# Substitutions in an antibody Fv against a DUF1259 protein

The target was a DUF1259 domain-containing protein from Bacillaceae, possibly a single domain of a larger protein. The site centered on a helix near its C-terminus and spread onto neighboring strands and loops, mixing hydrophobic patches with charged side chains.

Target sequence: MPRDIEVAVQGRPFKSETDMEIHFEAFHEDGTALNHAEIVLLPDEIPAFTLALGKNDIPISALHNHWLSAEPPIKYLHVQTVEKPESFAKRLAEALKVLRT

Starting Fv: VH: QVQLQQWGAGLLKPSETLSLTCAVYGVSFSNYILYWIRQPPGKGLEWIGEIFETGNTYYNPSLKSRVTISVDTSKNQFSLKLSSVTAADTAVYYCARFDFSLTRYSLDISEIWGQGTMVTVSS VL: DIQMTQSPSSLSASVGDRVTITCRASQSIRKSLNWYQQKPGKAPKLLIYAADTLQSGVPSRFSGSGSGTDFTLTISSLQPEDFATYYCQQDYSARLTFGQGTKLEIK

Predicted structure:
């Protein structure tokens, strides 16, 4: 089942930056690319997810908030790799399973 | 559910161009990579090449000068052309599709193969 | 090119046996290693991806392990439907390459 997180900013419903993103760019002639993703997390999801990324050999490039005043206080985690997109997608998909309930 | 069906001429003479088509059915909204792989009789698998949804193509260096992979998005089909065939190109040819679909909190993956097409190049 | 070397090339075993197949990459591919099963006259079927993750619908008797250059596919208790040819395949970088295959036959 997908997670459903309702976010409020300054007491108002907020939906514009609550989706995950995945991108592939800067393709090299050997089929590798710069792969990067942004994952929206609740604070209590961070320990399990960062452990899952480590087990799947996916380095974290950033972890931050967009908003100082959000309820719940969601965080934005970024990952990036240089490899074939299918390899990145497979390992990221495995790591994301810890977020499913 | 995604399914692949492939077809094309199965008997060729040397120097002809192999041309195979793979149709994609049941396409969901997702990112994808499309592959061609071949297997000579009684032997292992050899990757021929792939095409990303962006149009970027990558070919096996040993075949690069003779191979073209293309997509016809209006028909939901992709194709393989291999020019100047010889007996060494006799094999079962497979198309395959790797799908990945990003939702809010999951990345779902699947991989589907076509049934295979036997191509024989007569000597 | 990243070369994939499987061993053994063929293996005879009985139903119920524990079977181990190995795959070695010519350079580190981290965990970017897939295992396929192929029965005669059929397309390969993905069993395991990212070295140790079972594809949906694959029985739990299959397991994968390894990272870097050395990888193992294990079948804990062989069943009649498991007699097939098994391939490892890397998707780390460069061209995709497969091992030569391991034919698993009934003893």
């Amino acid at each position: 089942m997908p997670r459903d997180i309702e976010v409020a900013v300054q007491g108002r419903p907020f939906k514009s930056e609550t989706d995950m993103e995945i991108h592939f760019e800067a393709f090299h002639e050997d089929g590798t690319a710069l792969n990067h993703a942004e994952i929206v997390l609740l604070p209590d999801e961070i320990p399990a997810f960062t452990l899952a990324l480590g087990k799947n050999d996916i380095p974290i490039s950033a972890l931050h908030n967009h908003w100082l005043s959000a309820e719940p206080p969601i965080k934005y985690l970024h990952v990036q790799t240089v490899e074939k997109p299918e390899s990145f997608a497979k390992r990221l998909a495995e790591a994301l399973k810890v977020l499913r309930t | 559910q995604v399914q692949l069906q492939q077809w094309g001429a199965g008997l060729l003479k040397p120097s002809e161009t192999l041309s195979l088509t793979c149709a994609v059915y049941g396409v969901s909204f997702s990112n994808y990579i499309l592959y061609w792989i071949r297997q000579p009789p009684g032997k292992g698998l050899e990757w021929i090449g792939e095409i990303f949804e962006t149009g970027n193509t990558y070919y096996n260096p040993s075949l690069k000068s003779r191979v073209t992979i293309s997509v016809d998005t209006s028909k939901n089909q992709f194709s393989l052309k291999l020019s100047s065939v010889t007996a060494a190109d006799t094999a079962v040819y497979y198309c395959a599709r790797f799908d990945f679909s990003l939702t809010r909190y999951s990345l779902d993956i699947s991989e589907i193969w076509g049934q295979g097409t036997m191509v024989t190049v007569s000597s | 090119d990243i070369q994939m070397t499987q061993s053994p090339s063929s293996l005879s075993a009985s139903v119920g046996d524990r079977v181990t197949i190995t795959c070695r990459a010519s350079q580190s591919i981290r965990k970017s290693l897939n295992w396929y099963q192929q029965k005669p006259g059929k397309a390969p079927k993905l069993l395991i991806y990212a070295a140790d993750t079972l594809q949906s619908g694959v029985p739990s008797r299959f397991s994968g392990s390894g990272s870097g250059t050395d990888f193992t596919l294990t079948i804990s208790s062989l069943q009649p439907e498991d007699f097939a040819t098994y391939y490892c395949q890397q998707d780390y970088s460069a061209r995709l390459t497969f091992g030569q295959g391991t034919k698993l036959e009934i003893k």

Every structure and outcome here came from computational prediction, and no binding was measured. Each step made substitutions in the incumbent, the best design so far, and was compared with it. Residues are numbered sequentially along each chain, not by an antibody scheme. Binder residues are labeled VH or VL, and unlabeled ones belong to the target.

## Step 1: VH T54W and VH S106R

VH T54 in CDR-H2 grazed F27, while VH S106 in CDR-H3 lay at the edge of M20 and L96. Enlarging both left predicted affinity about the same, and the incumbent stayed. The tryptophan packed against F24 and F27, and the arginine reached T101, but this added contact brought no evident benefit.

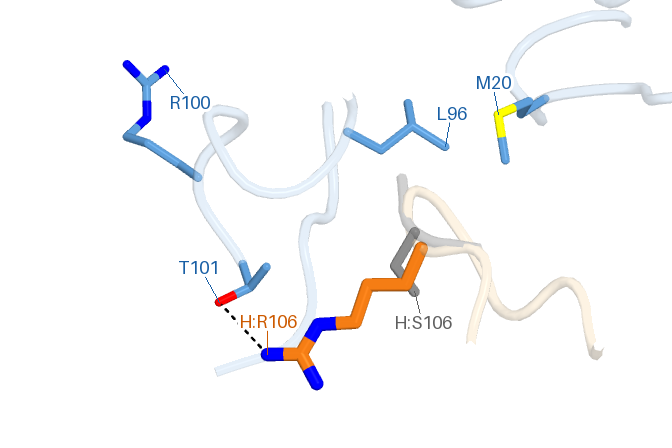
VH S106R with M20, L96, R100 and T101, showing the old side chain in gray, the new one in orange and target residues in blue. Each close-up shows one of several predicted models, with close polar atoms joined by dashes; the description keeps to bonds found in a majority of the models.

## Step 2: VH F100Y and VH I109V

In CDR-H3, VH F100 rested on F24 and A89, and VH I109 on K90. The pair was computed to be roughly neutral and was not kept. The tyrosine held F24 but lost A89, and the valine shifted to A93. Both conservative replacements seemed to be tolerated.

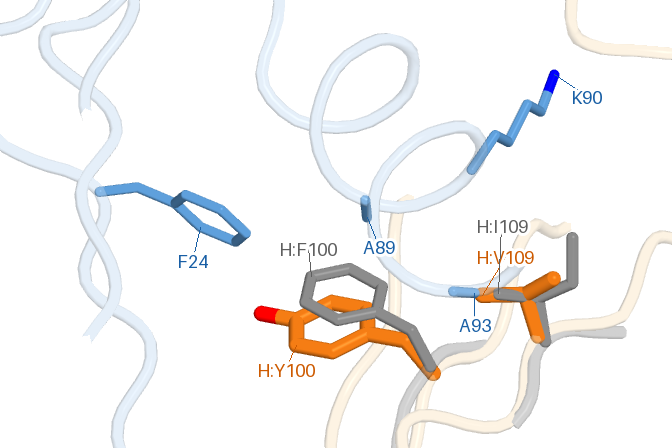
VH I109V and VH F100Y with F24, A89, K90 and A93.

## Step 3: VH L102V and VL Y92R

VH L102 in CDR-H3 lay across M20, E21 and I22, whereas VL Y92 in CDR-L3 only brushed K84. These substitutions were predicted to improve binding, and both entered the incumbent.

The valine kept I22, and the arginine formed a salt bridge with E83, despite approaching the like-charged R91. Turning a marginal contact into a charge pair was a plausible source of the gain, though the valine may have contributed.

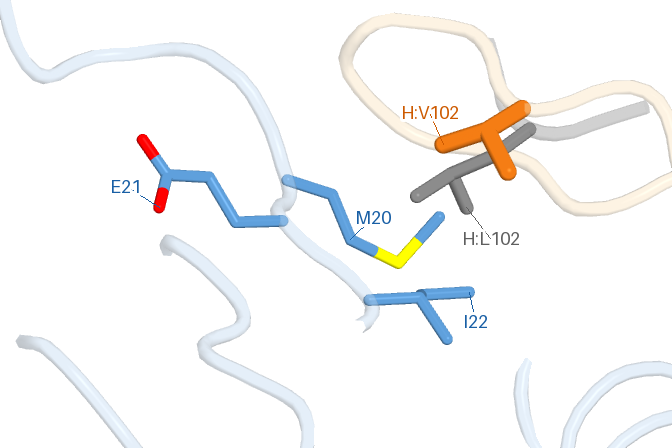
VH L102V with M20, E21 and I22.

## Step 4: VH F100I and VL D91R

VH F100 covered F24 and A89. VL D91, in CDR-L3, sat against E86 and S87 and made a salt bridge with K90. Predicted affinity decreased sharply, and the design was dropped.

The complex could not be modeled with confidence, so its contacts were unknown. Placing a positive charge where aspartate had paired with K90 was a likely problem, but so was losing the aromatic ring.

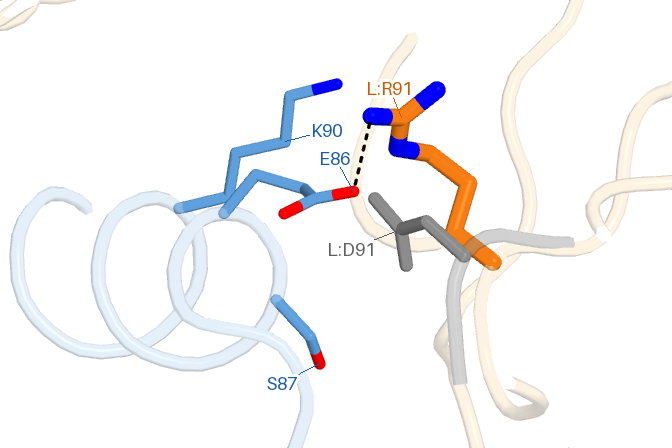
VL D91R with E86, S87 and K90.

## Step 5: VH L107W, VL T53Y and VL D91H

VH L107 in CDR-H3 occupied a hydrophobic patch formed by I22, A89, L92 and A93. VL T53 in CDR-L2 hydrogen-bonded to E94, and VL D91 paired with K90. The combination was expected to hurt binding, so the incumbent stood.

The tryptophan moved off the patch toward R3, M20, L96, L99 and R100. The tyrosine hydrogen-bonded to N56 and the histidine to S87, but the K90 salt bridge was gone. These new contacts apparently could not replace the old ones.

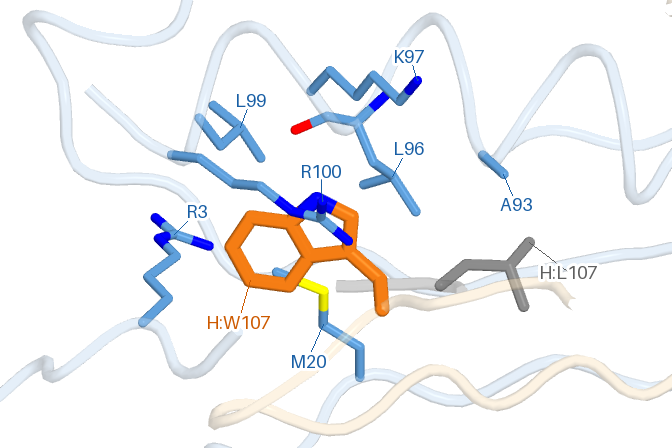
VH L107W with R3, M20, A93, L96, K97, L99 and R100.

## Step 6: VH L107V, VH D108G and VL S32L

Beside VH L107 and its hydrophobic patch, VH D108 formed a salt bridge with R100. VL S32 in CDR-L1 hydrogen-bonded to S87. Replacing all three was computed to be strongly unfavorable, and none was kept.

The valine reached only A93 and L96, the glycine made no stable contact, and the leucine touched S87 without a hydrogen bond. Thinner packing, lost polar bonds and a more flexible CDR-H3 could all have played a part.

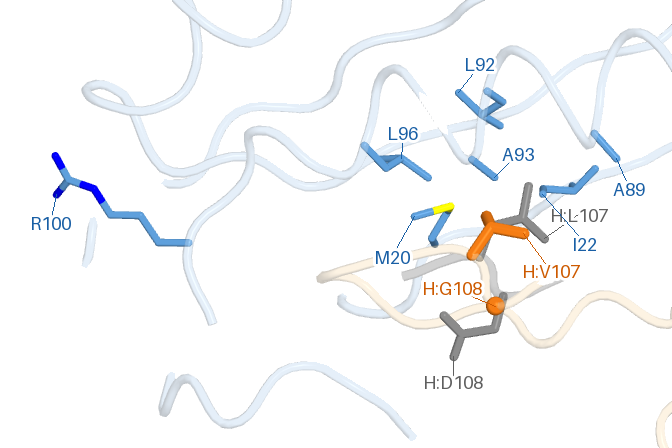
VH L107V and VH D108G with M20, I22, A89, L92, A93, L96 and R100.

## Step 7: VH V102D and VL R92Y

VH V102 touched I22, and VL R92 paired with E83. This step was predicted to impair binding and was discarded. The aspartate still met I22, pressing a charge against a hydrophobic side chain, while the restored tyrosine gave up the salt bridge and just skimmed K84. The result was consistent with a useful E83 pairing, without isolating it.

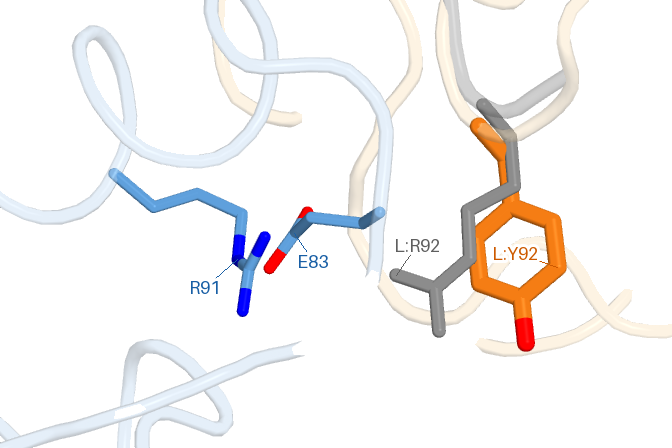
VL R92Y with E83 and R91.

## Step 8: VH F98Q and VH F100R

In CDR-H3, VH F98 lay against E86, A89 and K90, and VH F100 against F24 and A89. With both made polar, predicted affinity decreased, and the incumbent remained.

The glutamine hardly reached the helix, the arginine retained only F24, and VH Y35 lost its hydrogen bond to E86. The rings probably supplied a broad, nonpolar surface that flexible polar side chains could not match.

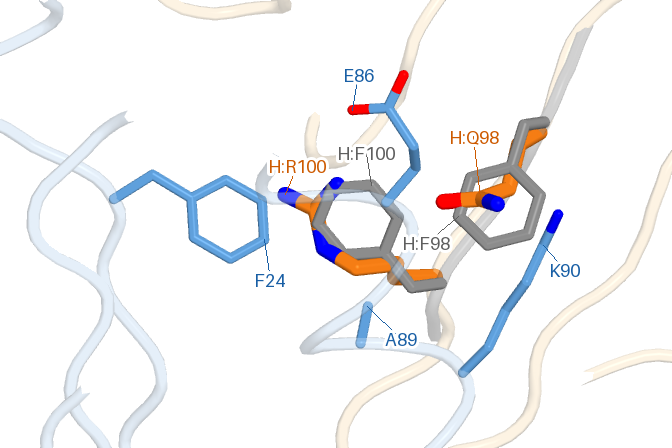
VH F98Q and VH F100R with F24, E86, A89 and K90.

## Step 9: VH F52P and VL R30W

VH F52 in CDR-H2 packed against F27 and P85, and VL R30 in CDR-L1 formed a salt bridge with D57. The substitutions were expected to reduce affinity and were set aside. Proline scarcely met F27, and tryptophan lay on D57 and R91 with no charge to offer. Losing either the aromatic packing or the salt bridge could explain the decline.

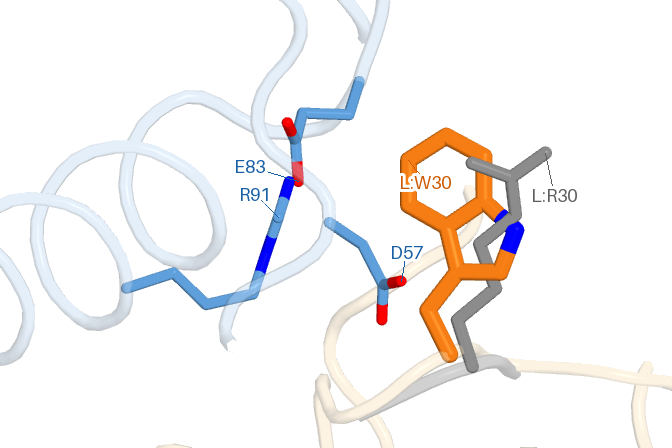
VL R30W with D57, E83 and R91.

## Step 10: VH E50R and VL R30N

VH E50 in CDR-H2 paired with K84, though it also sat near the like-charged E86. VL R30 paired with D57. This change was computed to be unfavorable and was not adopted.

The arginine hydrogen-bonded to the G31 backbone, and the asparagine made only glancing contact with D57. Relieving the repulsion near E86 apparently did not make up for the lost salt bridges.

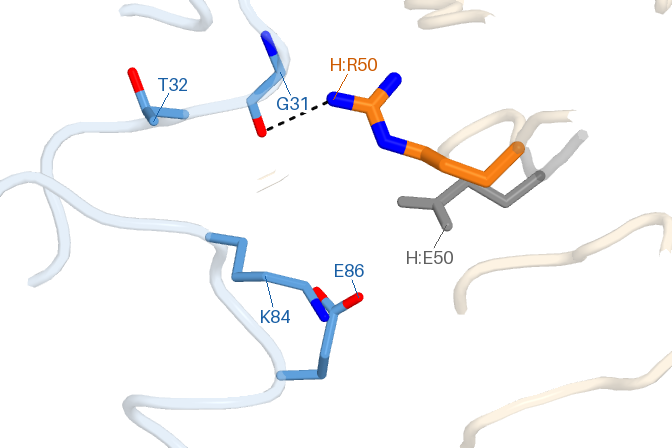
VH E50R with G31, T32, K84 and E86.

## Step 11: VH L107H and VL S32D

VH L107 sat on I22, A89, L92 and A93, while VL S32 bonded to S87. The pair was predicted to impair binding, leaving the incumbent in place.

The histidine shifted toward L96 and hydrogen-bonded to R100. The aspartate kept the S87 bond and gained a salt bridge with R91, but approached the acidic E83. That repulsion, or a polar ring's poor fit to the hydrophobic patch, may have outweighed the new bonds.

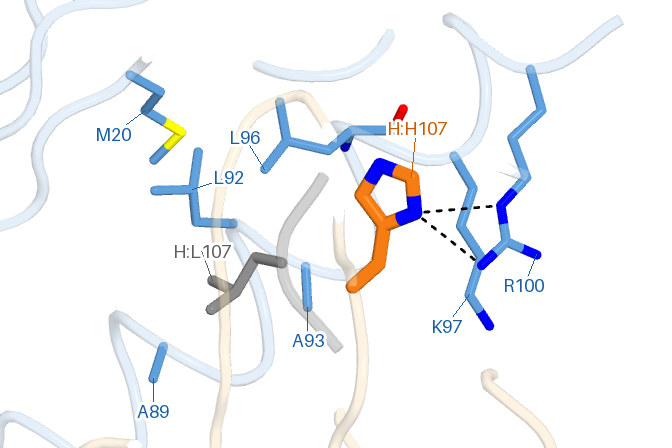
VH L107H with M20, A89, L92, A93, L96, K97 and R100.

## Step 12: VH R104K and VH L107I

VH R104 in CDR-H3 made salt bridges with D4 and D19 and hydrogen bonds with I5, T18 and M20. VH L107 still occupied its hydrophobic patch. Predicted affinity increased, and both substitutions were carried forward.

The lysine kept the D4 salt bridge and touched D19, shedding the hydrogen bonds. The isoleucine settled on L92, A93 and L96. It may have fitted the helix better, but the contacts did not clearly explain the gain.

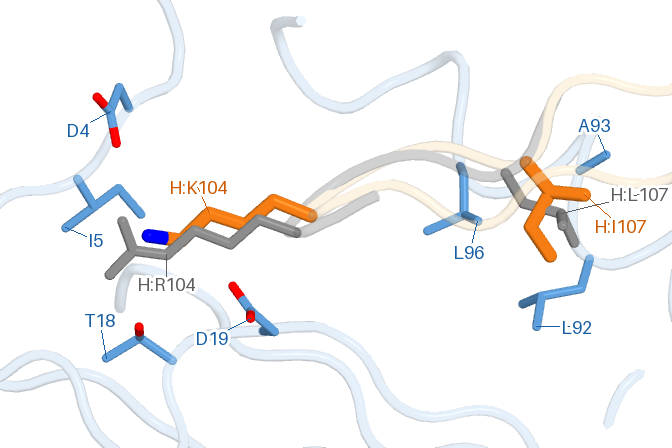
VH R104K and VH L107I with D4, I5, T18, D19, L92, A93 and L96.

## Step 13: VH Y58W, VH F98N and VL Y49D

VH Y58 in CDR-H2 lay on F27, E29 and G31. VH F98 covered E86, A89 and K90, and the framework residue VL Y49 also touched K90. The trio was expected to hurt binding and was rejected.

The tryptophan added hydrogen bonds to the backbone of H28 and E29, and the aspartate met K90 without forming a salt bridge. The asparagine largely left the helix, echoing step 8 and suggesting that VH F98 mattered.

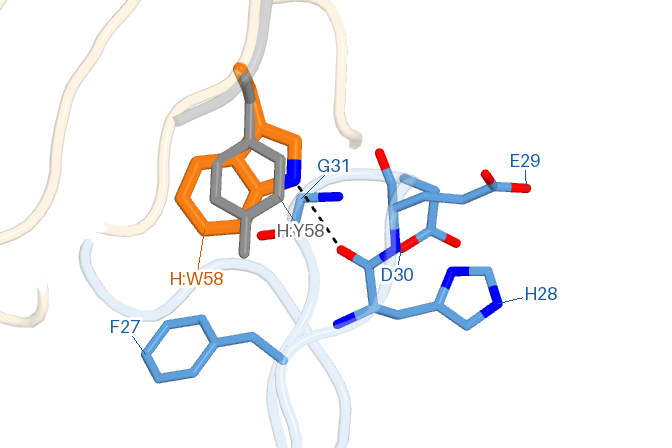
VH Y58W with F27, H28, E29, D30 and G31.

## Step 14: VH N31Y, VH T103E and VL T53A

VH N31 in CDR-H1 lightly touched F24, as VH T103 in CDR-H3 did M20. VL T53 hydrogen-bonded to E94. Together the substitutions were expected to enhance affinity, and this design became the incumbent.

The tyrosine packed on I22 and F24 and hydrogen-bonded to the I22 backbone. The glutamate stayed peripheral, and the alanine touched E94 without a hydrogen bond. Better coverage of the hydrophobic strand was the likeliest explanation, although the tyrosine was never tested alone.

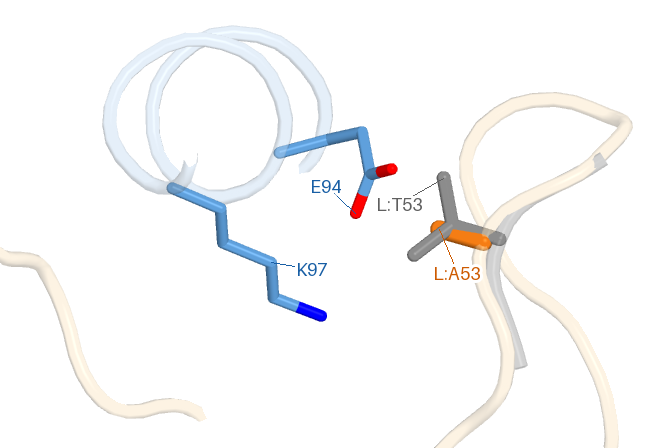
VL T53A with E94 and K97.

## Step 15: VL Y49L and VL L96D

VL Y49 rested on K90 and hydrogen-bonded to K97, while VL L96 in CDR-L3 touched K84. The pair was predicted to improve binding, and both were retained.

The leucine kept K90 but lost K97, and the aspartate had no persistent target contact. Nearby, VL A94 gained a backbone hydrogen bond with D30, and VL D52 no longer sat close to the like-charged E94. The benefit may therefore have been indirect.

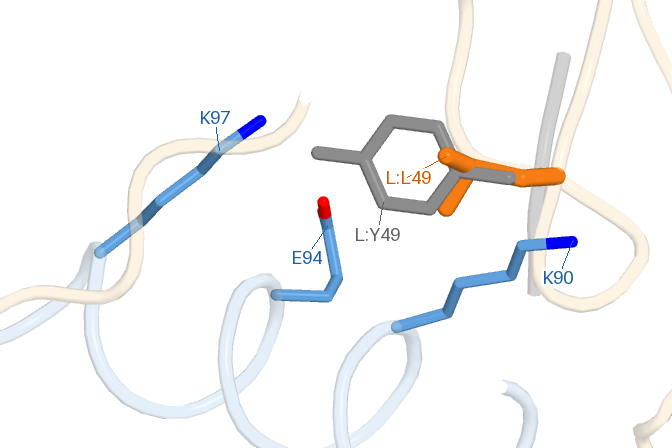
VL Y49L with K90, E94 and K97.

## Step 16: VH Y105L and VH I109L

In CDR-H3, VH Y105 packed against R3 and I5, and VH I109 against K90 and A93. Predicted affinity barely moved, so the incumbent was kept. VH L105 exchanged I5 for L99, and VH L109 preserved its predecessor's contacts. Both positions seemed to accept another hydrophobic shape.

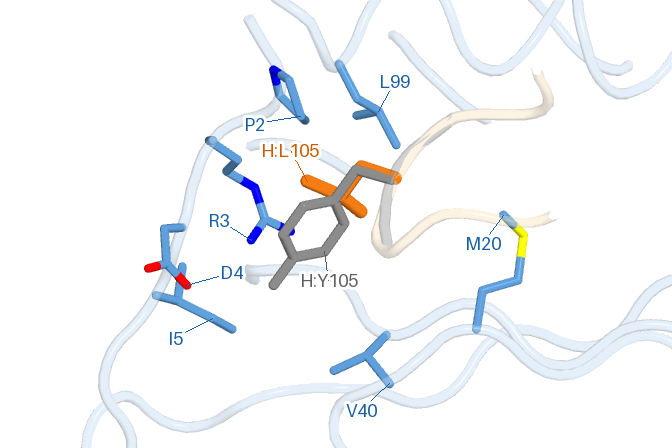
VH Y105L with P2, R3, D4, I5, M20, V40 and L99.

## Step 17: VL L49Y and VL S93T

VL L49 lay on K90, and VL S93 in CDR-L3 skirted D30, T32 and K84. The substitutions were computed to make little difference and were not taken up. Tyrosine regained the K97 hydrogen bond, while threonine remained as marginal as serine. This hinted that step 15 owed more to VL L96D than to VL Y49L.

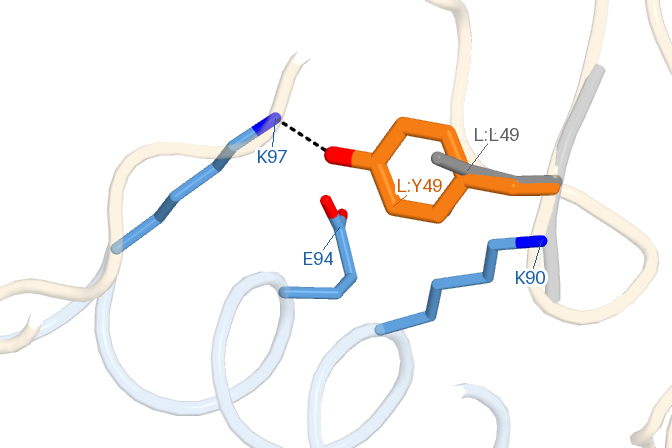
VL L49Y with K90, E94 and K97.

## The resulting design

The best design came from step 15. It carried VH N31Y, L102V, T103E, R104K and L107I, along with VL Y49L, T53A, Y92R and L96D. Its interface was modeled with confidence, and its predicted binding was far better than that of the starting Fv.

Final Fv: VH: QVQLQQWGAGLLKPSETLSLTCAVYGVSFSYYILYWIRQPPGKGLEWIGEIFETGNTYYNPSLKSRVTISVDTSKNQFSLKLSSVTAADTAVYYCARFDFSVEKYSIDISEIWGQGTMVTVSS VL: DIQMTQSPSSLSASVGDRVTITCRASQSIRKSLNWYQQKPGKAPKLLILAADALQSGVPSRFSGSGSGTDFTLTISSLQPEDFATYYCQQDRSARDTFGQGTKLEIK

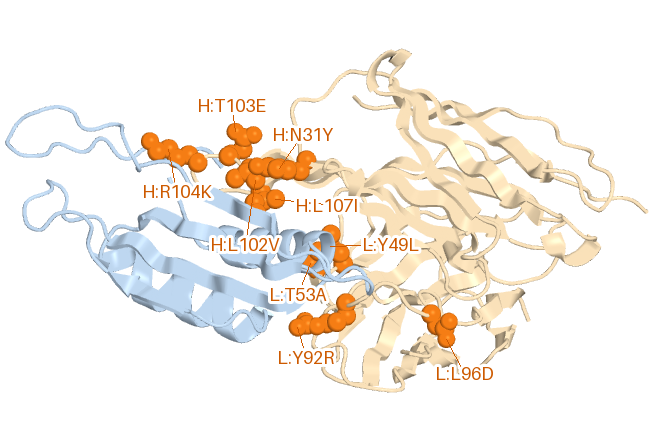
The final complex, with the target in pale blue, the binder in pale orange and side chains that differ from the start as orange spheres.

## What this target wants from a binder

Because substitutions came in groups, preferences at single positions remain inferences. The predictions favored hydrophobic coverage of the helix and adjoining strand: phenylalanine at VH F98 against E86 and K90, aromatics at VH Y31, F52 and F100 over I22, F24 and F27, and aliphatic side chains at VH V102 on I22 and VH I107 on L92, A93 and L96.

Around that core, they favored matched charges, with VL D91 facing K90, VH E50 facing K84, VL R92 facing E83 and VL R30 facing D57. Hydrogen bonds from VH Y35 to E86 and VL S32 to S87 completed the arrangement, while VH Y105, VH I109 and VL L49 appeared more forgiving.

The predictions argued against breaking those charge pairs, putting polar residues at VH F98 or V102, and replacing VH I107 with anything much bulkier, smaller or more polar. Extra contacts alone were a poor guide, since several designs gained hydrogen bonds while their predicted affinity fell.